# Fitting a nanobody to a WGR domain

How can one binding surface satisfy charged side chains, exposed backbone and small greasy patches all at once? That is the problem posed by this site on a WGR domain-containing protein from Nostocales. Polar groups buried by a binder need new partners to replace water, while nonpolar groups need a close fit.

The target sequence, possibly one domain of the protein, is MEIYLVFVDAAQNSNKFWSAKVEQENLTVEWGRVGYKSQQKVHACGNYQKAVSKFNNLVAEKKMKGYRESQA

The starting nanobody is QVQLQESGGGLVQAGGSLRLSCAASGRISSIAIMGWYRQAPGKERELVATISSSGSTKYADSVRGRFTIARDNAKNTVYLQMNSLNPEDTAVYYCNAMRRDYDTGGDDDYWGQGTQVTVSS

A model of the two together, with the target as the first chain:
């Protein structure tokens, strides 16, 4: 399970991303300014179902804040 | 450099309505999105509604059709109209403003101090 989201605001020269990946019981979140060093956090969610639930909740939150999926 | 001031919380009976207000001041140009989170005791914080500067709105499924977010750009104020309230809506409601620049996992957003909404059965 993996997603890559972008928020673009040309008026503020803002081009930032947020991404997430579920591997087993872990949710890895990565974010930053596109083209620069990123930051990362690993959430040990206890099991796969909890990792997927957290993934879906965070993705929904980011989409409500104007992030959109990036087409690869 | 942005201050958010909330008002309108309180105690209401199930089926009732409340309207929350959030006035923004300071560097308004740094705000991309305004919205409302809520947090009930023992639960994780939940984003319930957002509005963009152009007036585009989004809602969590748990409140769709009952809550309406609106913006008065002249007053830099965002409102949350909450109708058909039930006890599960009891929470502290927080005004939130997302910055246009870096998102560091949400820690760099602007936050109000919260207003309690209590829905009695």

Residues are numbered sequentially along each chain, without an antibody numbering scheme. All structures here are predicted, and every effect on binding is computed from them rather than measured.

At the start, the nanobody's framework and CDR2 loop lie against a target helix bearing Glu61, Met64 and Lys65. Its CDR3 loop runs along target strands that include Asp9, Ser14 and Lys16. Each variant is made from the best design so far, the incumbent, and compared with it.

## Asn96→Glu

What follows when this CDR3 amide becomes an acid? The variant is predicted to bind worse, and the starting design stays. Asn96 hydrogen-bonds to the target's Lys65, so glutamate might seem a natural partner, but no reliable pose emerges. The longer side chain may not fit, though no contacts are available to confirm this.

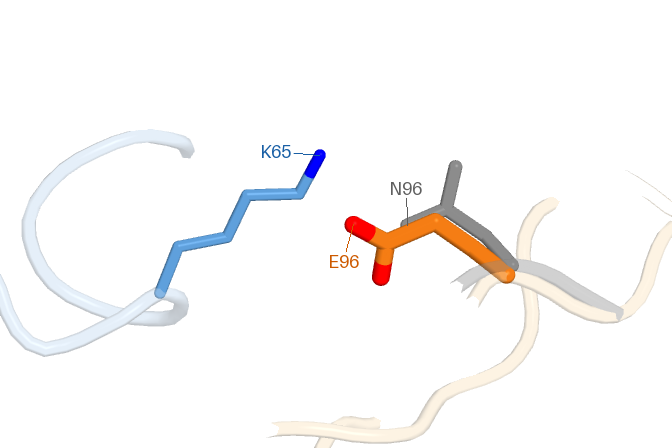
Asn96→Glu, laid onto the earlier pose near target Lys65, with the old side chain gray, the new one orange and target residues blue. Dashes in these pictures mark polar contacts in a single prediction; the text follows the consensus of the predictions, so the two can differ.

## Asp101→Tyr

How does an aromatic ring compare with an acid at this CDR3 position? The predicted effect is positive, and Tyr101 is carried forward. Aspartate only grazes the target's Lys16, whereas tyrosine rests on its Ser14. The binder's Met98 also gains contact with target Tyr67. The ring probably supplies packing surface that the short acid lacks.

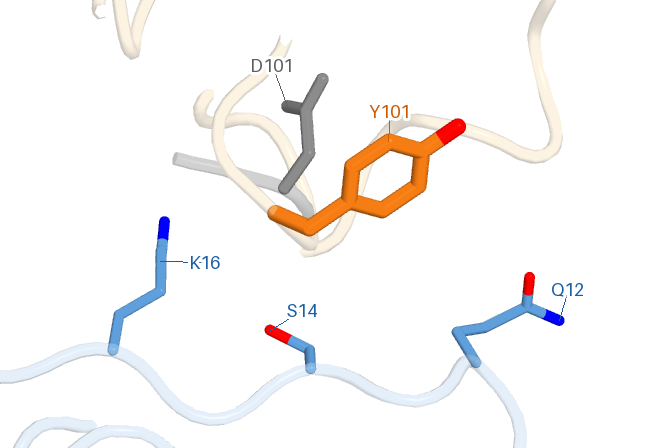
Asp101→Tyr beside target Gln12, Ser14 and Lys16.

## Tyr102→Ile/Asp109→Arg

What if CDR3 trades a ring for a branched chain and reverses a charge? By the model, this variant is far less likely to bind, and it is dropped. In the incumbent, Tyr102 covers the target's Lys16, Trp31, Gly32 and Arg33, while Asp109 forms a salt bridge with its Lys65. The variant has no dependable pose. Repulsion between arginine and that lysine is plausible, but the mutations are not separated.

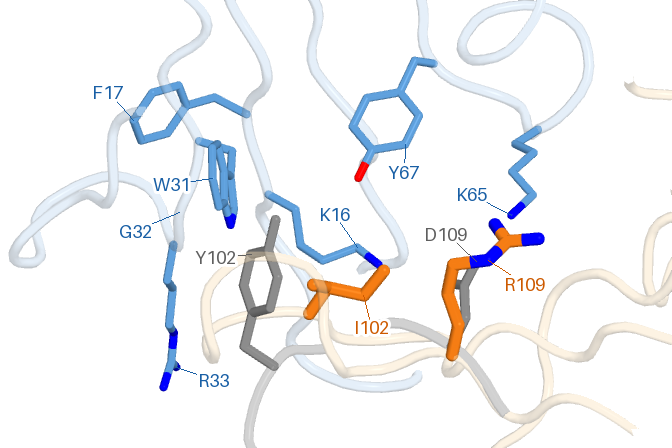
Tyr102→Ile/Asp109→Arg on the earlier pose, with target Lys16, Trp31, Gly32, Arg33 and Lys65.

## Ala32→Met/Tyr101→Trp

How do larger side chains fare in CDR1 and CDR3 together? The pair is predicted to bind worse and is set aside. Met32 extends alanine's contact with target Phe7 to Asp9 and Gln12, but Trp101 leaves target Ser14 and merely brushes nearby residues. The binder's Arg100 loses its salt bridge to target Asp9, and Met98 and Tyr102 also lose packing. The added bulk may crowd CDR3.

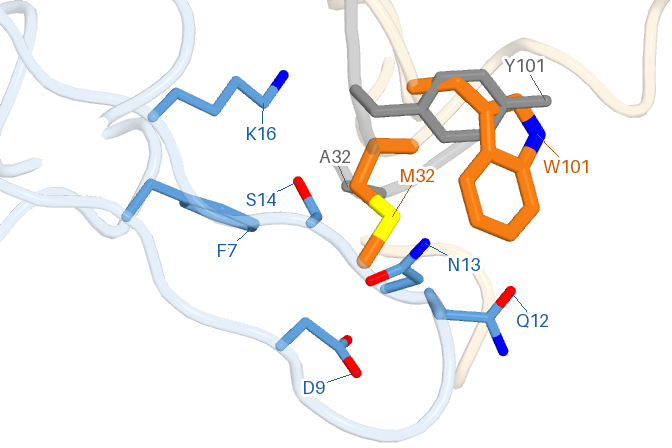
Ala32→Met/Tyr101→Trp near target Phe7, Asp9, Gln12 and Ser14.

## Ile33→Trp/Lys58→Trp/Arg100→His

What does a new ring in each CDR do? The predicted effect is strongly negative, so the incumbent stands. The mutations replace Ile33 against target Lys65, Lys58 against target Met64, and Arg100 with its bridge to target Asp9. The model cannot place the variant with confidence, and no single mutation can be blamed.

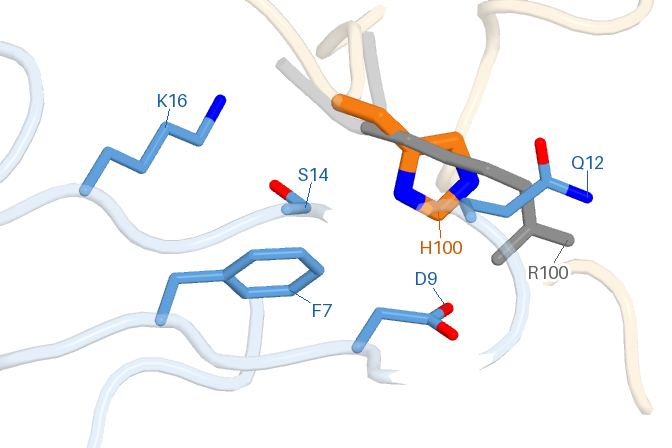
Arg100→His near target Asp9, Gln12 and Ser14.

## Arg100→Ser/Tyr101→Phe

What happens when CDR3 gives up a positive charge and its neighbour becomes less polar? This variant is predicted to bind better and becomes the incumbent. Ser100 replaces the salt bridge to target Asp9 with a hydrogen bond and keeps the backbone bond to target Ser14. Phe101 lies on the target's Gln12 as well as Ser14. Either mutation may drive the gain, but the salt bridge appears dispensable.

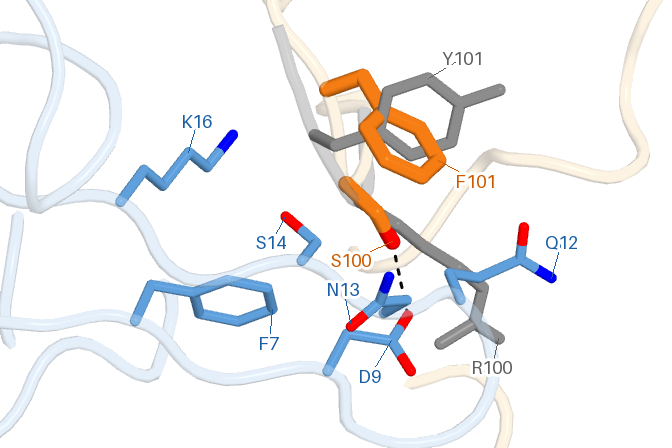
Arg100→Ser/Tyr101→Phe beside target Asp9, Gln12 and Ser14.

## Asn96→Val/Tyr102→Phe

How does CDR3 respond to losing an amide and a hydroxyl? The model rates the variant much less likely to bind, and neither mutation is kept. Valine cannot make asparagine's hydrogen bond to target Lys65. Phe102 sits on target Arg33 instead of Lys16, Trp31 and Gly32, and the binder's Ala32 and Phe101 lose their packing. New salt bridges from framework Glu44 and Arg45 to target Lys54 and Glu61, respectively, apparently fail to compensate.

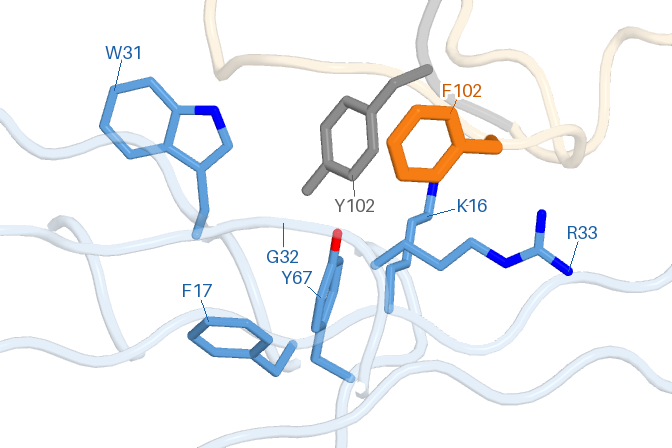
Tyr102→Phe with target Lys16, Trp31, Gly32 and Arg33.

## Ala32→Lys/Ser100→Arg

What comes of adding positive charge to CDR1 and CDR3? The variant is predicted to bind far worse and is discarded. Lys32 still touches target Phe7, but the pose shifts and Arg100 has no lasting contact where serine bonded to target Asp9 and Ser14. The binder's Phe101 and Tyr102 lose packing too. Restoring a residue need not restore its interactions once the surroundings differ.

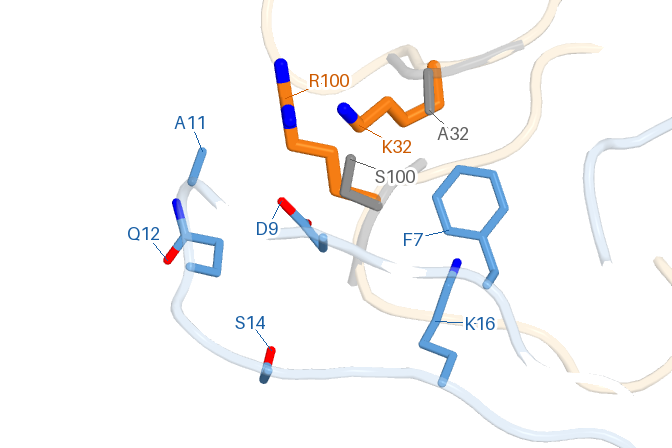
Ala32→Lys/Ser100→Arg near target Phe7, Asp9 and Ser14.

## Tyr102→Phe/Gly106→Ser/Asp109→Met

How do these changes along CDR3 combine? Their predicted effect is strongly negative, leaving the incumbent in place. No trustworthy pose is found. Methionine cannot reproduce Asp109's salt bridge to target Lys65, a possible cause. However, Phe102 alters a ring that covers target Trp31, and Ser106 restricts a flexible position close by, so the blame remains uncertain.

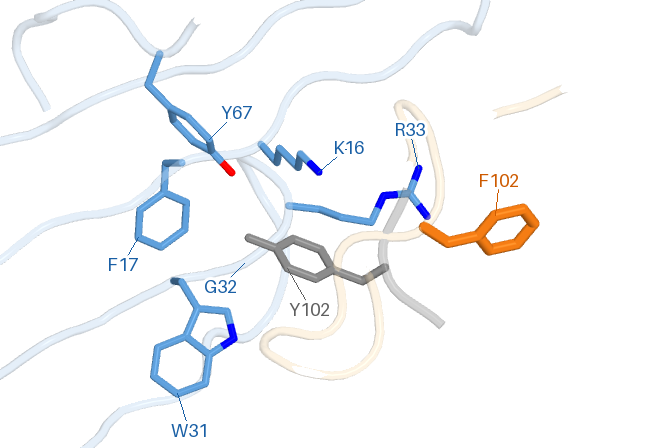
Tyr102→Phe on the earlier pose, with target Lys16, Trp31 and Gly32.

## Ser29→Tyr/Thr50→Ile

What if small hydroxyl residues in CDR1 and CDR2 grow larger? Binding is predicted to be much worse, and both mutations are dropped. Position 29 hardly reaches target Gln12 in either form. Ile50 still contacts target Met64 but lacks threonine's hydrogen bond to its backbone, the likelier loss. The binder's Leu47 also leaves target Lys65, and Phe101 leaves target Ser14.

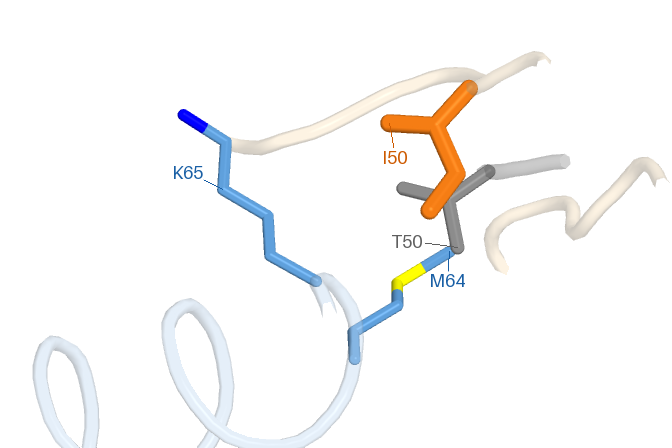
Thr50→Ile beside target Met64 and Lys65.

## Tyr102→Ile/Gly105→Tyr

What results when CDR3 loses one tyrosine and gains another? By the model, the variant is more likely to bind, and it takes over as incumbent. Ile102 packs against the target's Lys16, Gly32 and Arg33, while Tyr105, like glycine, only skims its Gln39. The binder's Met98 and the backbone of Ser100 now engage target Lys16, and Glu44 pairs with target Lys54. The loop may be better seated, through either mutation. Ile102's presence here also points to Arg109 as the likelier problem in their earlier pairing.

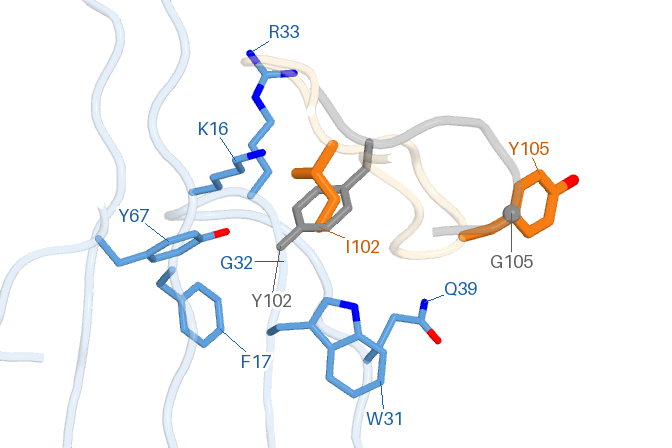
Tyr102→Ile/Gly105→Tyr near target Lys16, Gly32, Arg33 and Gln39.

## Gly106→Thr

What does a branched side chain do at this CDR3 glycine? It makes the variant far less likely to bind, by the model, so glycine stays. The incumbent's Gly106 backbone hydrogen-bonds to target Trp31, whereas threonine makes no stable contact. The binder's Met98 and Ile102 also part from target Lys16 and Arg33, respectively. Glycine probably permits a close approach or backbone shape that a side chain hinders.

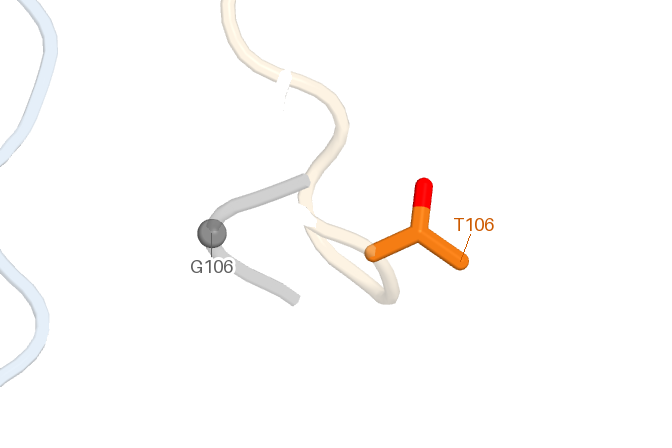
Gly106→Thr, with the old binder laid onto the new pose and no target residue near enough to draw.

## Lys58→Trp

How does tryptophan fare as the only change, in CDR2? The predicted effect is strongly negative, and Lys58 is retained. Both side chains lie on target Met64, but the binder's Thr50 loses its bond to that residue's backbone, and Leu47 separates from target Glu61 and Lys65. A new hydrogen bond from binder Asp108 to target Tyr67 seems insufficient. The mutation appears to unsettle its neighbours' grip on the helix.

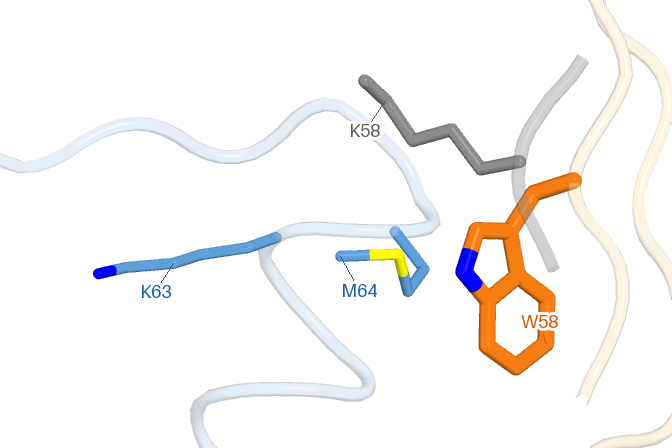
Lys58→Trp beside target Lys63 and Met64.

## Ile102→His/Gly106→Thr

What happens when histidine accompanies threonine in CDR3? This pair is predicted to bind far worse and is not kept. His102 holds target Lys16 and Gly32 but misses Arg33. The bond from position 106 to target Trp31 disappears again, as does the binder's Thr104 backbone bond to target Gln39. Since Thr106 alone carries a large predicted penalty, histidine's own effect is unclear.

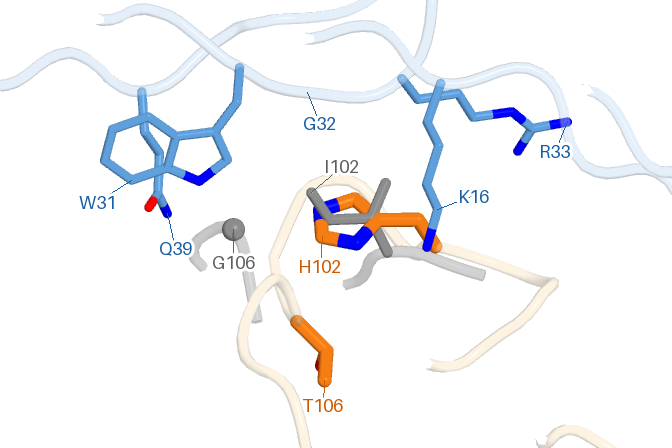
Ile102→His/Gly106→Thr with target Lys16, Trp31, Gly32, Arg33 and Gln39.

## Phe101→Val/Asp103→Phe

What if a phenyl ring moves further along CDR3? The model finds the variant less likely to bind, and the incumbent remains. Valine scarcely reaches the target's Gln12 and Ser14, where phenylalanine rested, and position 103 has no consistent contact before or after. The binder's Met98 and Ile102 lose packing as well. Valine may be too short, while the new ring finds no partner.

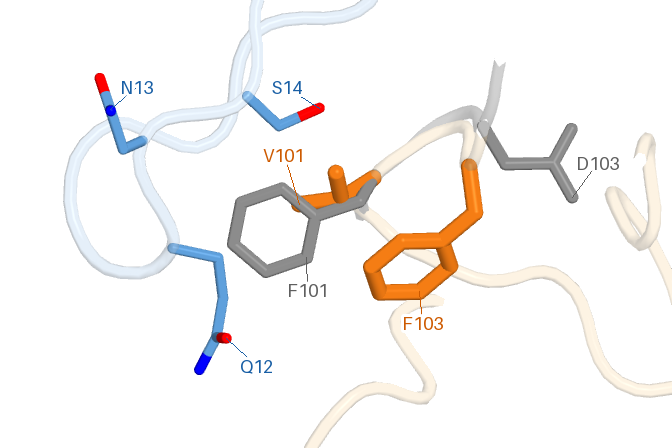
Phe101→Val/Asp103→Phe near target Gln12, Asn13 and Ser14.

## Lys58→Asn/Ser100→Arg

How does shifting a positive charge from CDR2 to CDR3 play out? Predicted binding is much worse, so the variant is dropped. Asn58 keeps contact with target Met64. Arg100 touches target Asp9 without a salt bridge and lacks serine's backbone bonds to target Ser14 and Lys16. The binder's Ile33, Phe101 and Ile102 also lose contacts. Arginine may suit this version of the loop poorly, though Asn58 could contribute.

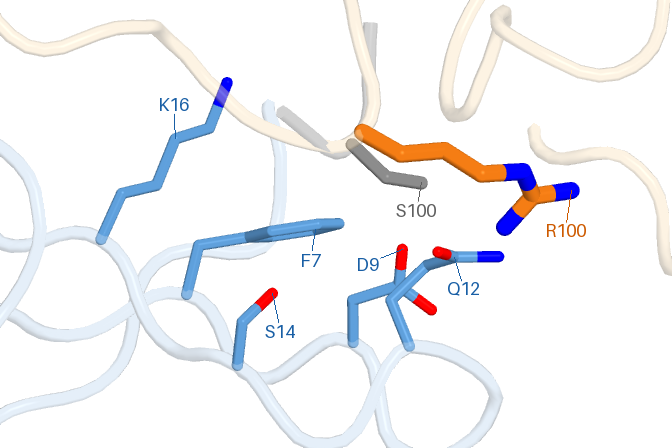
Ser100→Arg beside target Asp9, Ser14 and Lys16.

## Ser100→Tyr/Phe101→Arg/Tyr105→His

What follows from a ring at 100, a charge at 101 and a smaller ring at 105? The variant is predicted to bind better, and all its mutations are kept. Tyr100 gives up serine's hydrogen bonds to target Asp9 and Lys16, but spreads across the target's Phe7, Asp9, Gln12 and Ser14 and keeps the backbone bond to Ser14. Arg101 moves onto target Asn13, and His105 still only grazes target Gln39. Tyrosine's broad packing is a plausible source of the gain, although no variant isolates it.

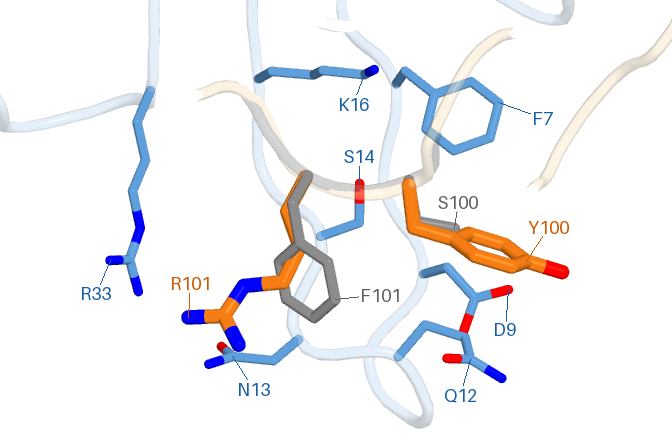
Ser100→Tyr/Phe101→Arg with target Phe7, Asp9, Gln12, Asn13 and Ser14.

## What this target wants from a binder

That last variant is the best overall. It has a confidently modelled interface and is predicted to bind far better than the start, from which it differs by Arg100→Tyr/Asp101→Arg/Tyr102→Ile/Gly105→His.

Its sequence is QVQLQESGGGLVQAGGSLRLSCAASGRISSIAIMGWYRQAPGKERELVATISSSGSTKYADSVRGRFTIARDNAKNTVYLQMNSLNPEDTAVYYCNAMRYRIDTHGDDDYWGQGTQVTVSS

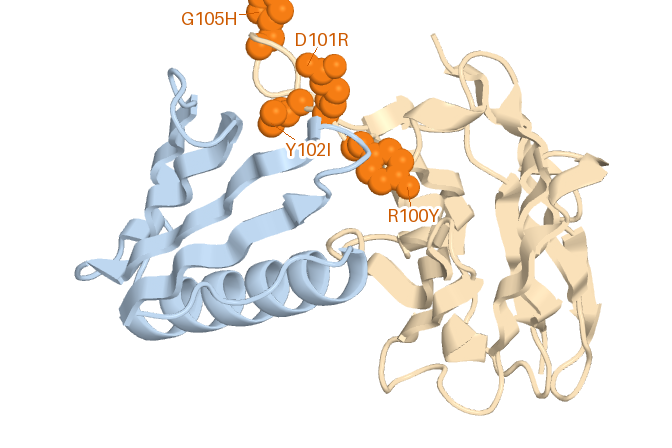
The final complex, with the target pale blue, the binder pale orange and side chains that differ from the start as orange spheres.

On the helix, the predictions favor surrounding target Lys65 with the binder's hydrogen-bonding Tyr37 and Asn96, acidic Asp109, and nonpolar Ile33, Leu47 and Met98. Target Met64 is served by the hydroxyl of binder Thr50 and the slender chain of Lys58, and target Lys54 by binder Glu44. Several of these positions are never varied, so their support comes from contacts alone.

On the strands, the predictions favor backbone hydrogen bonds from binder residues 99, 100, 104 and 106 to target Lys16, Ser14, Gln39 and Trp31, respectively, with binder Asp108 balancing the lysine's charge. Around these bonds, the favored combination is tyrosine at 100, a side chain with reach at 101, isoleucine at 102, glycine at 106 and a small Ala32 against target Phe7.

The clearest things to avoid, each predicted to hurt on its own, are glutamate at 96, tryptophan at 58 and threonine at 106. Combined mutations also argue, less firmly, against removing the acid at 109 or the hydroxyl at 50, and against returning arginine to 100 in the remodelled loop.